The target is a four helix bundle protein from Bacteroidota.

Target sequence: MERDLKGRTKKFALSIINLVELLPNTISGRAIANQLIRCGTSVAANYRAATRSRSDKEFVAKIGIVIEEADESEFWLEMIQEKGWFDVSLLKQEANELIAIFVSIVKKMKLK

Starting antibody Fv, with heavy (H:) and light (L:) chains each numbered sequentially: VH: QVQLVQSGAEVKKPGSSVKVSCKASGGTVTKYFVHWVRQAPGQGLEYLGYILMKDGYTNYNEKFKGRVTITADKSTSTAYMELSSLRSEDTAVYYCARSYDITIGGKDDYWGQGTMVTVSS VL: DVVMTQSPLSLPVTLGQPASISCRSSQSLEFFYGLNLLYWFQQRPGQSPRRLIYKASNRDSGVPDRFSGSGSGTDFTLKISRVEAEDVGVYYCMQAMKLPLTFGQGTKLEIK

The predicted pose of the binder on its target:
């Protein structure tokens, strides 16, 4: 199930932190940076919390939160790409891959 | 085909200001970042800051303690860099460079020809 | 500020022989897995700088394939497989991981 997902989600969060420091400090740049840093780092934080779950039901619920945060991260990355501030195509692709992985995990847990 | 054309060489006295222009020829800068970099004679490259042409947002290297001001005129596709309170150590060739994103460089990125600014008594 | 250190600062090379320039950063330039925000510029005598390599290892359009970039994290290398007379000039590395953007000191390549 786990292919170093703790490390992978942490690396994603650190990359988001690096990215927001490069965004222009405009009204829209600040607004997007604030939203993205919250949801992007929450992917890692909530996955870490999910690994400490006391039941499968709790685990599935927390992975649902991870999926929501990764999906929101992908949305803000898309906005950055459309604004032309930085080429985030690889980071956006990583967000999509994480979503797919966590959706698959939830699906497997529900079939148990 | 795209060129960034900078204003001509200037000789300035200490304490004065200089304003260098950077205009797109055969293209535009209005949807790009424009960076400013300088090079003292026989020295390396030093970063001054950028302007995001679309909305006028700027970021400056704090080393210059507010002496640098970067502005833009979207209607003429021209960026400007003004350096005030000039010192002899500000003698350098000043370059502009456009880029797609916040980094210097990328597809379709170009440098101006440079503007020599000489500060002497 | 991120400090960029180049070695050597002066590089005399026999025509047709390889050349290698090292660049070190005071902190990691890895933005995301395999993506390093390290750039190489060439400045021929009397000319403006020209970007050669972006994101550590990618050649810009029109750059001869004898130029290659490699490295990750804090250690990067620009190689010229066979030096030609037109390669005379000064080479700079630059980081774009943090603002302000910073350059190495430059490496002056000369034909001996």
């Amino acid at each position: 199930m786990e292919r170093d997902l703790k490390g992978r989600t942490k690396k994603f969060a650190l990359s988001i932190i690096n990215l927001v420091e490069l965004l222009p400090n405009t009204i829209s740049g600040r607004a997007i940076a604030n939203q993205l840093i919250r949801c992007g780092t929450s992917v890692a934080a909530n996955y870490r919390a999910a690994t400490r779950s006391r039941s499968d039901k709790e685990f599935v619920a927390k992975i649902g939160i991870v999926i929501e945060e990764a999906d929101e991260s992908e949305f803000w990355l898309e906005m950055i790409q459309e604004k032309g501030w930085f080429d985030v195509s690889l980071l956006k692709q990583e967000a999509n891959e994480l979503i797919a992985i966590f959706v698959s995990i939830v699906k497997k847990m529900k079939l148990k | 085909q795209v060129q960034l054309v900078q204003s001509g060489a200037e000789v300035k006295k200490p304490g004065s200001s200089v304003k260098v222009s950077c205009k797109a020829s055969g293209g535009t800068v209005t949807k790009y970042f424009v960076h400013w970099v300088r090079q003292a004679p026989g020295q390396g490259l030093e970063y001054l800051g950028y302007i995001l042409m679309k909305d006028g947002y700027t970021n400056y290297n704090e080393k210059f303690k507010g002496r640098v001001t970067i502005t833009a005129d979207k209607s003429t596709s021209t960026a400007y860099m003004e350096l005030s309170s000039l010192r002899s150590e500000d003698t350098a060739v000043y370059y502009c460079a456009r880029s797609y994103d916040i980094t210097i460089g990328g597809k379709d990125d170009y440098w101006g020809q440079g503007t020599m600014v000489t500060v002497s008594s | 500020d991120v400090v960029m250190t180049q070695s050597p600062l002066s590089l005399p090379v026999t025509l047709g022989q390889p050349a290698s320039i090292s660049c070190r950063s005071s902190q990691s330039l890895e933005f995301f897995y395999g993506l390093n925000l390290l750039y190489w510029f060439q400045q021929r005598p009397g000319q403006s700088p020209r970007r050669l390599i972006y994101k550590a290892s990618n050649r810009d359009s029109g750059v001869p394939d004898r130029f290659s970039g490699s490295g990750s994290g804090t250690d990067f290398t620009l190689k010229i497989s066979r030096v030609e007379a037109e390669d005379v000039g000064v080479y700079y590395c630059m980081q774009a991981m943090k603002l302000p953007l910073t350059f190495g000191q430059g490496t002056k390549l000369e034909i001996k």

All structures and binding changes described here are computed predictions, not laboratory measurements.

## Candidate 1

Q: What does swapping Y to F at position H:100, in CDR-H3, do?

A: Predicted affinity is about the same, and the starting design stays. Either ring only grazes target G84, so the tyrosine hydroxyl appears to add little.

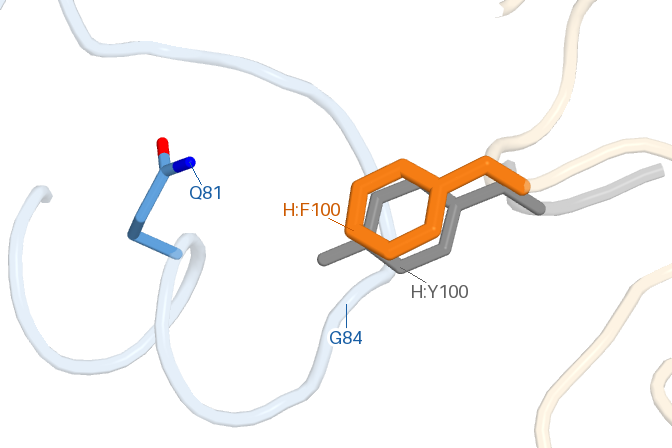
Y to F at H:100 near target Q81 and G84, with the old side chain gray, the new one orange and target residues blue. In every panel, a dashed line is a polar contact in that particular model; a bond that most other predictions lack is treated as absent in the text.

## Candidate 2

Q: How does Y to P at position L:33, in CDR-L1, fare?

A: It ranks higher and becomes the best design so far. Proline rests against target K11 as tyrosine does, while nearby L:F31 gains a backbone hydrogen bond to target N18 and contact with target L22. Proline restricts the backbone, which may hold the loop in a shape that seats L:F31 better.

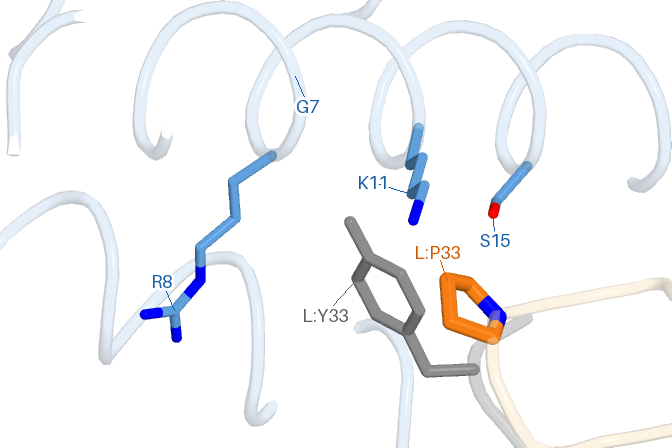
Y to P at L:33, with target G7, R8, K11 and S15.

## Candidate 3

Q: What follows from I to E at position H:102 together with E to N at position L:30?

A: Predicted affinity decreases sharply, and neither swap is kept. Beforehand, H:I102 shares a backbone hydrogen bond with target W85, and L:E30 just brushes target N18. The variant cannot be placed reliably, so its contacts are unknown. A charge near the hydrophobic target L22 and F86 could be costly, but the two effects cannot be separated.

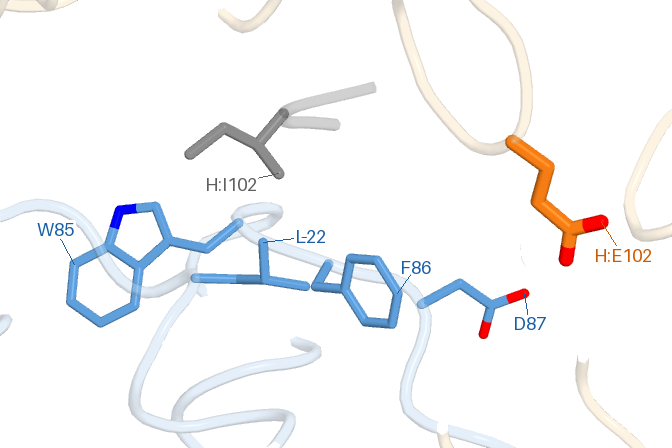
I to E at H:102, laid onto the earlier design's pose, with target L22, W85, F86 and D87.

## Candidate 4

Q: What about E to Q at position L:30 with L to W at position L:37?

A: The pair is predicted to be very damaging and is dropped. L:L37 lies against target F86 before the change, whereas L:E30 hardly reaches target N18. No dependable binding arrangement emerges afterward. Tryptophan may be too bulky beside F86, although the swap at L:30 could also contribute.

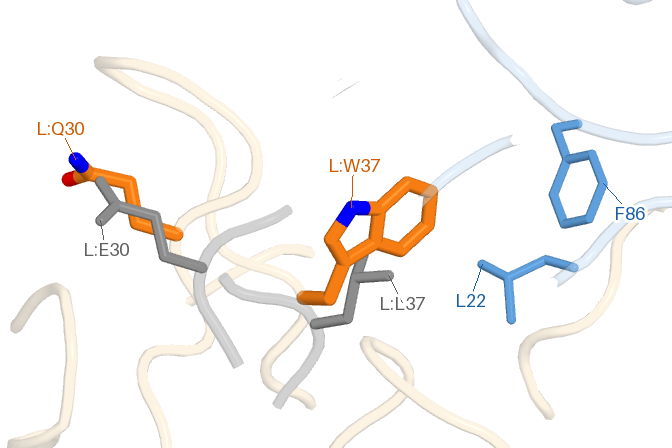
L to W at L:37 and E to Q at L:30, with target L22 and F86.

## Candidate 5

Q: How does the design respond to D to G at position H:101?

A: The swap is predicted to be tolerated, with no clear gain, and is not carried forward. Aspartate skims target G84 through D87, and glycine still skims G84 through F86. H:F33 and H:Y100 gain contacts while L:F31 and L:L37 lose some, and these shifts may cancel.

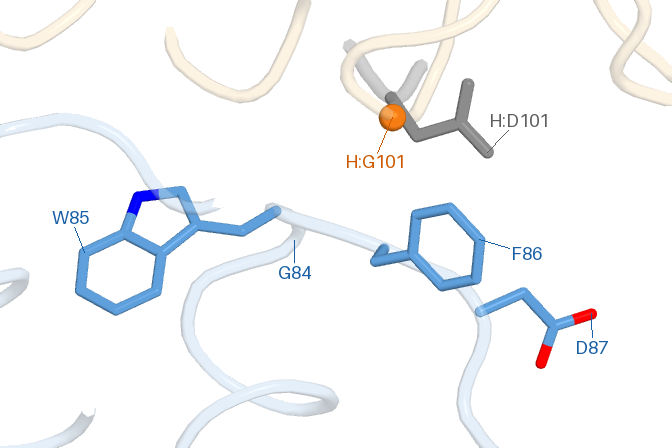
D to G at H:101, with target G84, W85, F86 and D87.

## Candidate 6

Q: In CDR-H2, what is the effect of D to E at position H:55 plus G to D at position H:56?

A: Predicted affinity increases, and both swaps join the best design so far. H:D55 scarcely reaches target T26. H:E55 forms a salt bridge with target K83, hydrogen bonds to target T26 and W85, and lies against W85. H:F33 also gains contact with W85, while L:F31 and L:F32 lose some packing.

Glutamate's extra methylene plausibly brings the acid within reach of these partners. Neither residue at H:56 touches the target steadily, but an effect on loop shape cannot be excluded.

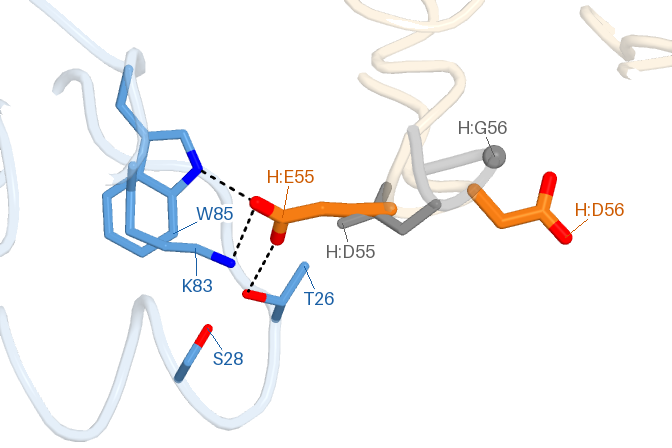
D to E at H:55 and G to D at H:56, with target T26, S28, K83 and W85.

## Candidate 7

Q: Where does I to M at position H:104 rank?

A: It ranks higher, so methionine is kept. Neither side chain has a lasting target contact. Packing against target F86 passes from H:I102 to H:T103, suggesting a small loop adjustment, but the contacts do not clearly explain the gain.

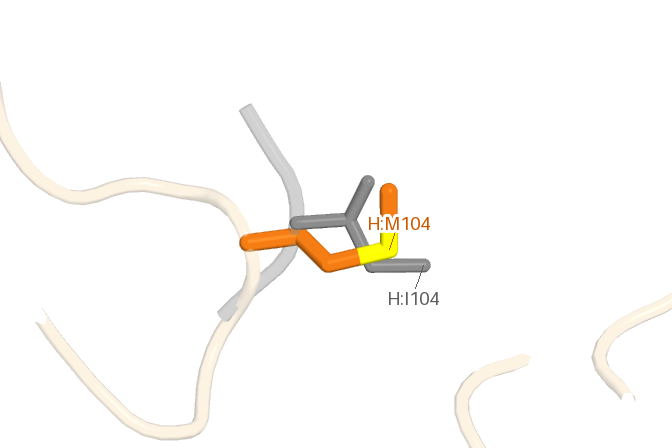
I to M at H:104, with no target residue close enough to draw.

## Candidate 8

Q: What happens with M to P at position H:53?

A: Predicted affinity is essentially unchanged, and methionine stays. Neither residue engages the target consistently, which may be why the position accepts such different side chains.

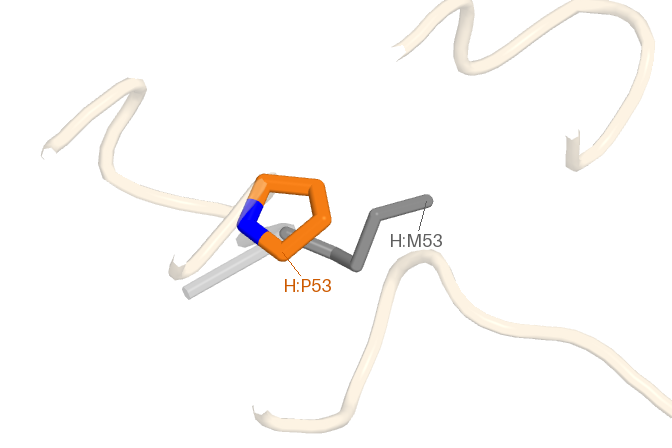
M to P at H:53, with no target residue within drawing range.

## Candidate 9

Q: What does E to R at position H:55 do?

A: The predicted effect is strongly negative, so glutamate remains. H:E55 pairs with target K83 and hydrogen bonds to target W85, whereas the arginine variant has no trustworthy placement. Reversing the charge would remove the salt bridge and probably repel K83. This single swap supports the importance of the acid at H:55.

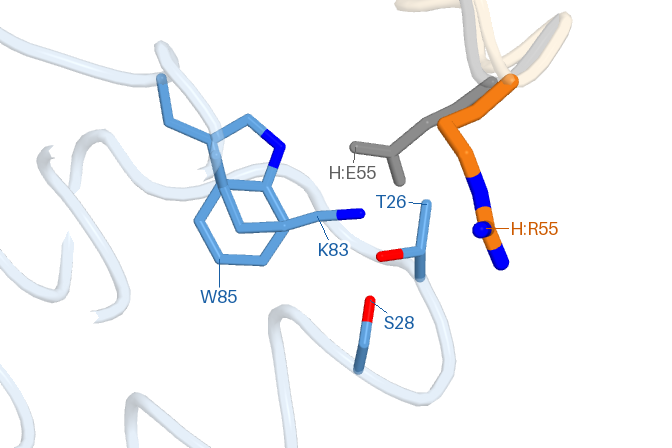
E to R at H:55, with target T26, S28, K83 and W85.

## Candidate 10

Q: How does Y to G at position H:100 compare with the best design so far?

A: Predicted affinity is higher, and glycine is carried forward. Both residues barely meet target G84, so direct contacts offer no explanation. Since phenylalanine makes no clear difference in an earlier background, removing the ring or freeing the backbone may be what helps CDR-H3 settle.

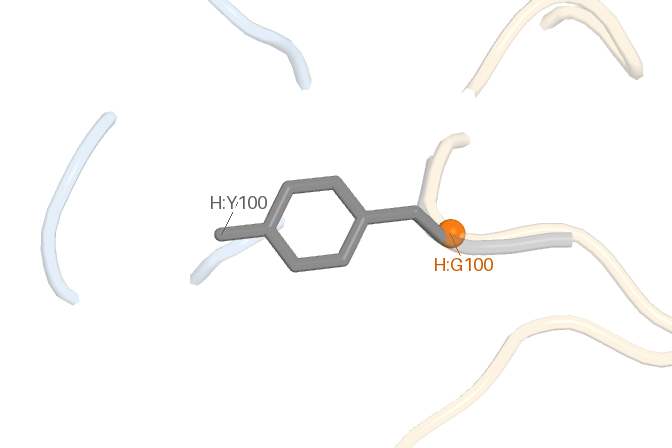
Y to G at H:100, with no target residue near enough to show.

## Candidate 11

Q: What comes of F to R at position H:33 combined with Y to L at position H:50?

A: The candidate ranks far lower and is set aside. H:F33 packs against target W85, while arginine instead hydrogen bonds to the backbone of target K83 and G84. Position H:50 loses its faint touch on target P24, and H:D101, H:I102 and L:F32 also lose packing. The new polar bonds seem a poor trade for hydrophobic contact, though neither swap is tested alone.

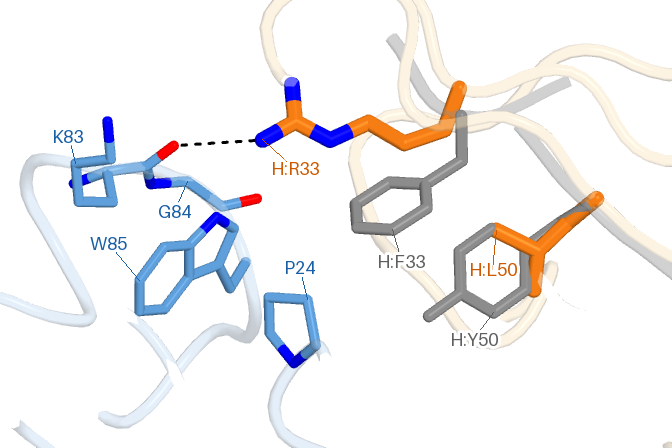
F to R at H:33 and Y to L at H:50, with target P24, K83, G84 and W85.

## Candidate 12

Q: How do L to S at position H:52 and F to L at position L:32 fare together?

A: Predicted affinity is much lower, and both are discarded. Serine gives up the contact of H:L52 with target P24. Leucine at L:32 still meets target L90 and L91 but no longer S15 or E94. H:E55 also loses its hold on target W85, although H:Y57 and H:I102 gain contacts there. Both replacements are smaller, so either may leave the interface less well filled.

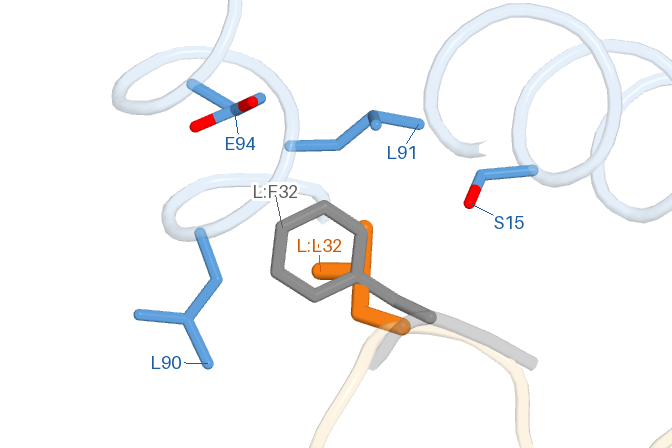
F to L at L:32, with target S15, L90, L91 and E94.

## Candidate 13

Q: What is the result of L to D at position H:52 with P to R at position L:33?

A: Predicted affinity decreases, leaving the best design so far unchanged. Aspartate loses the packing on target P24 and only brushes target W85, from which H:E55 again disengages. Arginine trades contact with target K11 for a salt bridge to target E94, but sits near the like charge of target R8. The new bridge apparently cannot offset the combined costs.

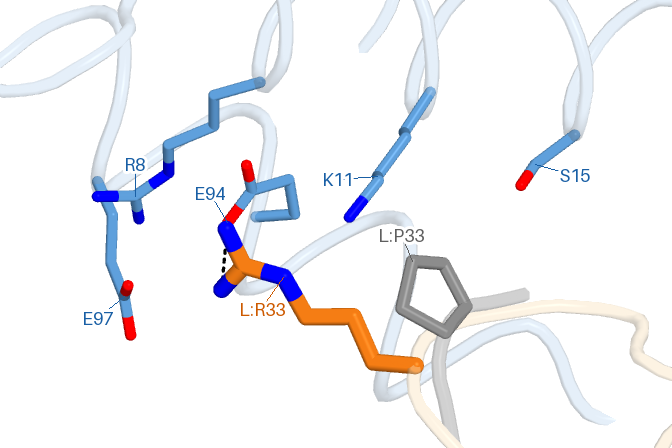
P to R at L:33, with target R8, K11, S15, E94 and E97.

## Candidate 14

Q: What does I to Y at position H:102 change?

A: It is predicted to be highly damaging, so isoleucine stays. H:I102 nestles against target L22 and P24 and makes a backbone hydrogen bond with target W85. Tyrosine touches target L22 and F86 but lacks that bond, and H:L52 also loses target P24. The larger ring probably displaces the loop, showing how a side chain can disrupt a bond made by the backbone.

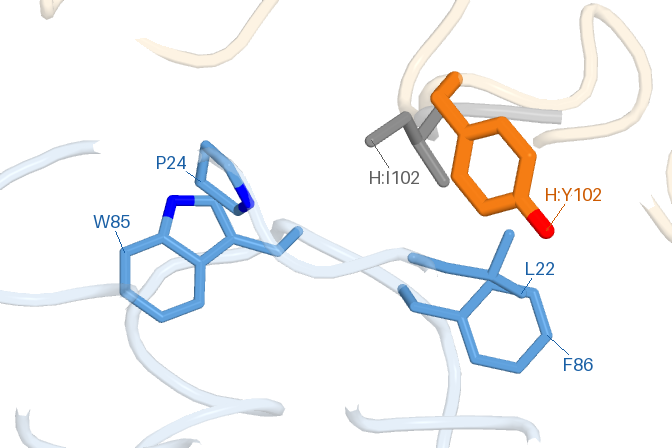
I to Y at H:102, with target L22, P24, W85 and F86.

## What the predictions favor

The overall best is candidate 10, which ranks far higher than the start. It carries Y to P at position L:33, D to E at H:55, G to D at H:56, Y to G at H:100 and I to M at H:104.

Its sequence: VH: QVQLVQSGAEVKKPGSSVKVSCKASGGTVTKYFVHWVRQAPGQGLEYLGYILMKEDYTNYNEKFKGRVTITADKSTSTAYMELSSLRSEDTAVYYCARSGDITMGGKDDYWGQGTMVTVSS VL: DVVMTQSPLSLPVTLGQPASISCRSSQSLEFFPGLNLLYWFQQRPGQSPRRLIYKASNRDSGVPDRFSGSGSGTDFTLKISRVEAEDVGVYYCMQAMKLPLTFGQGTKLEIK

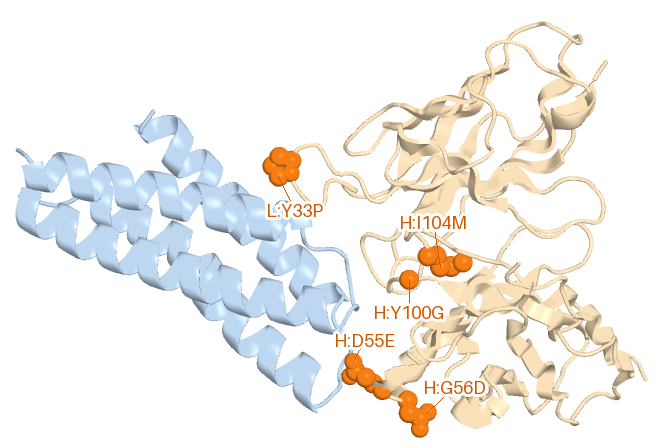
The whole final complex, with the target pale blue, the binder pale orange and side chains that differ from the start as orange spheres.

The predictions favor closely fitted hydrophobic side chains. H:L52 and H:Y57 cover target P24, H:F33 meets target W85, and L:L37 meets target F86. H:I102 fits against target L22 and P24 while its backbone bonds to W85. The aromatic L:F31 and L:F32 lie across the target helices, contacting S15, N18, L19, L22, L90, L91 and E94 between them.

The favored polar anchor is glutamate at H:55, long enough to reach target K83, T26 and W85. Proline at L:33, glycine at H:100 and methionine at H:104 are also preferred, possibly through loop shape.

The clearest things to avoid are a positive charge at H:55 and a large ring at H:102. Paired swaps also argue, less certainly, against charge at H:102, H:33 or L:33, small polar residues at H:52, a smaller side chain at L:32 and extra bulk at L:37.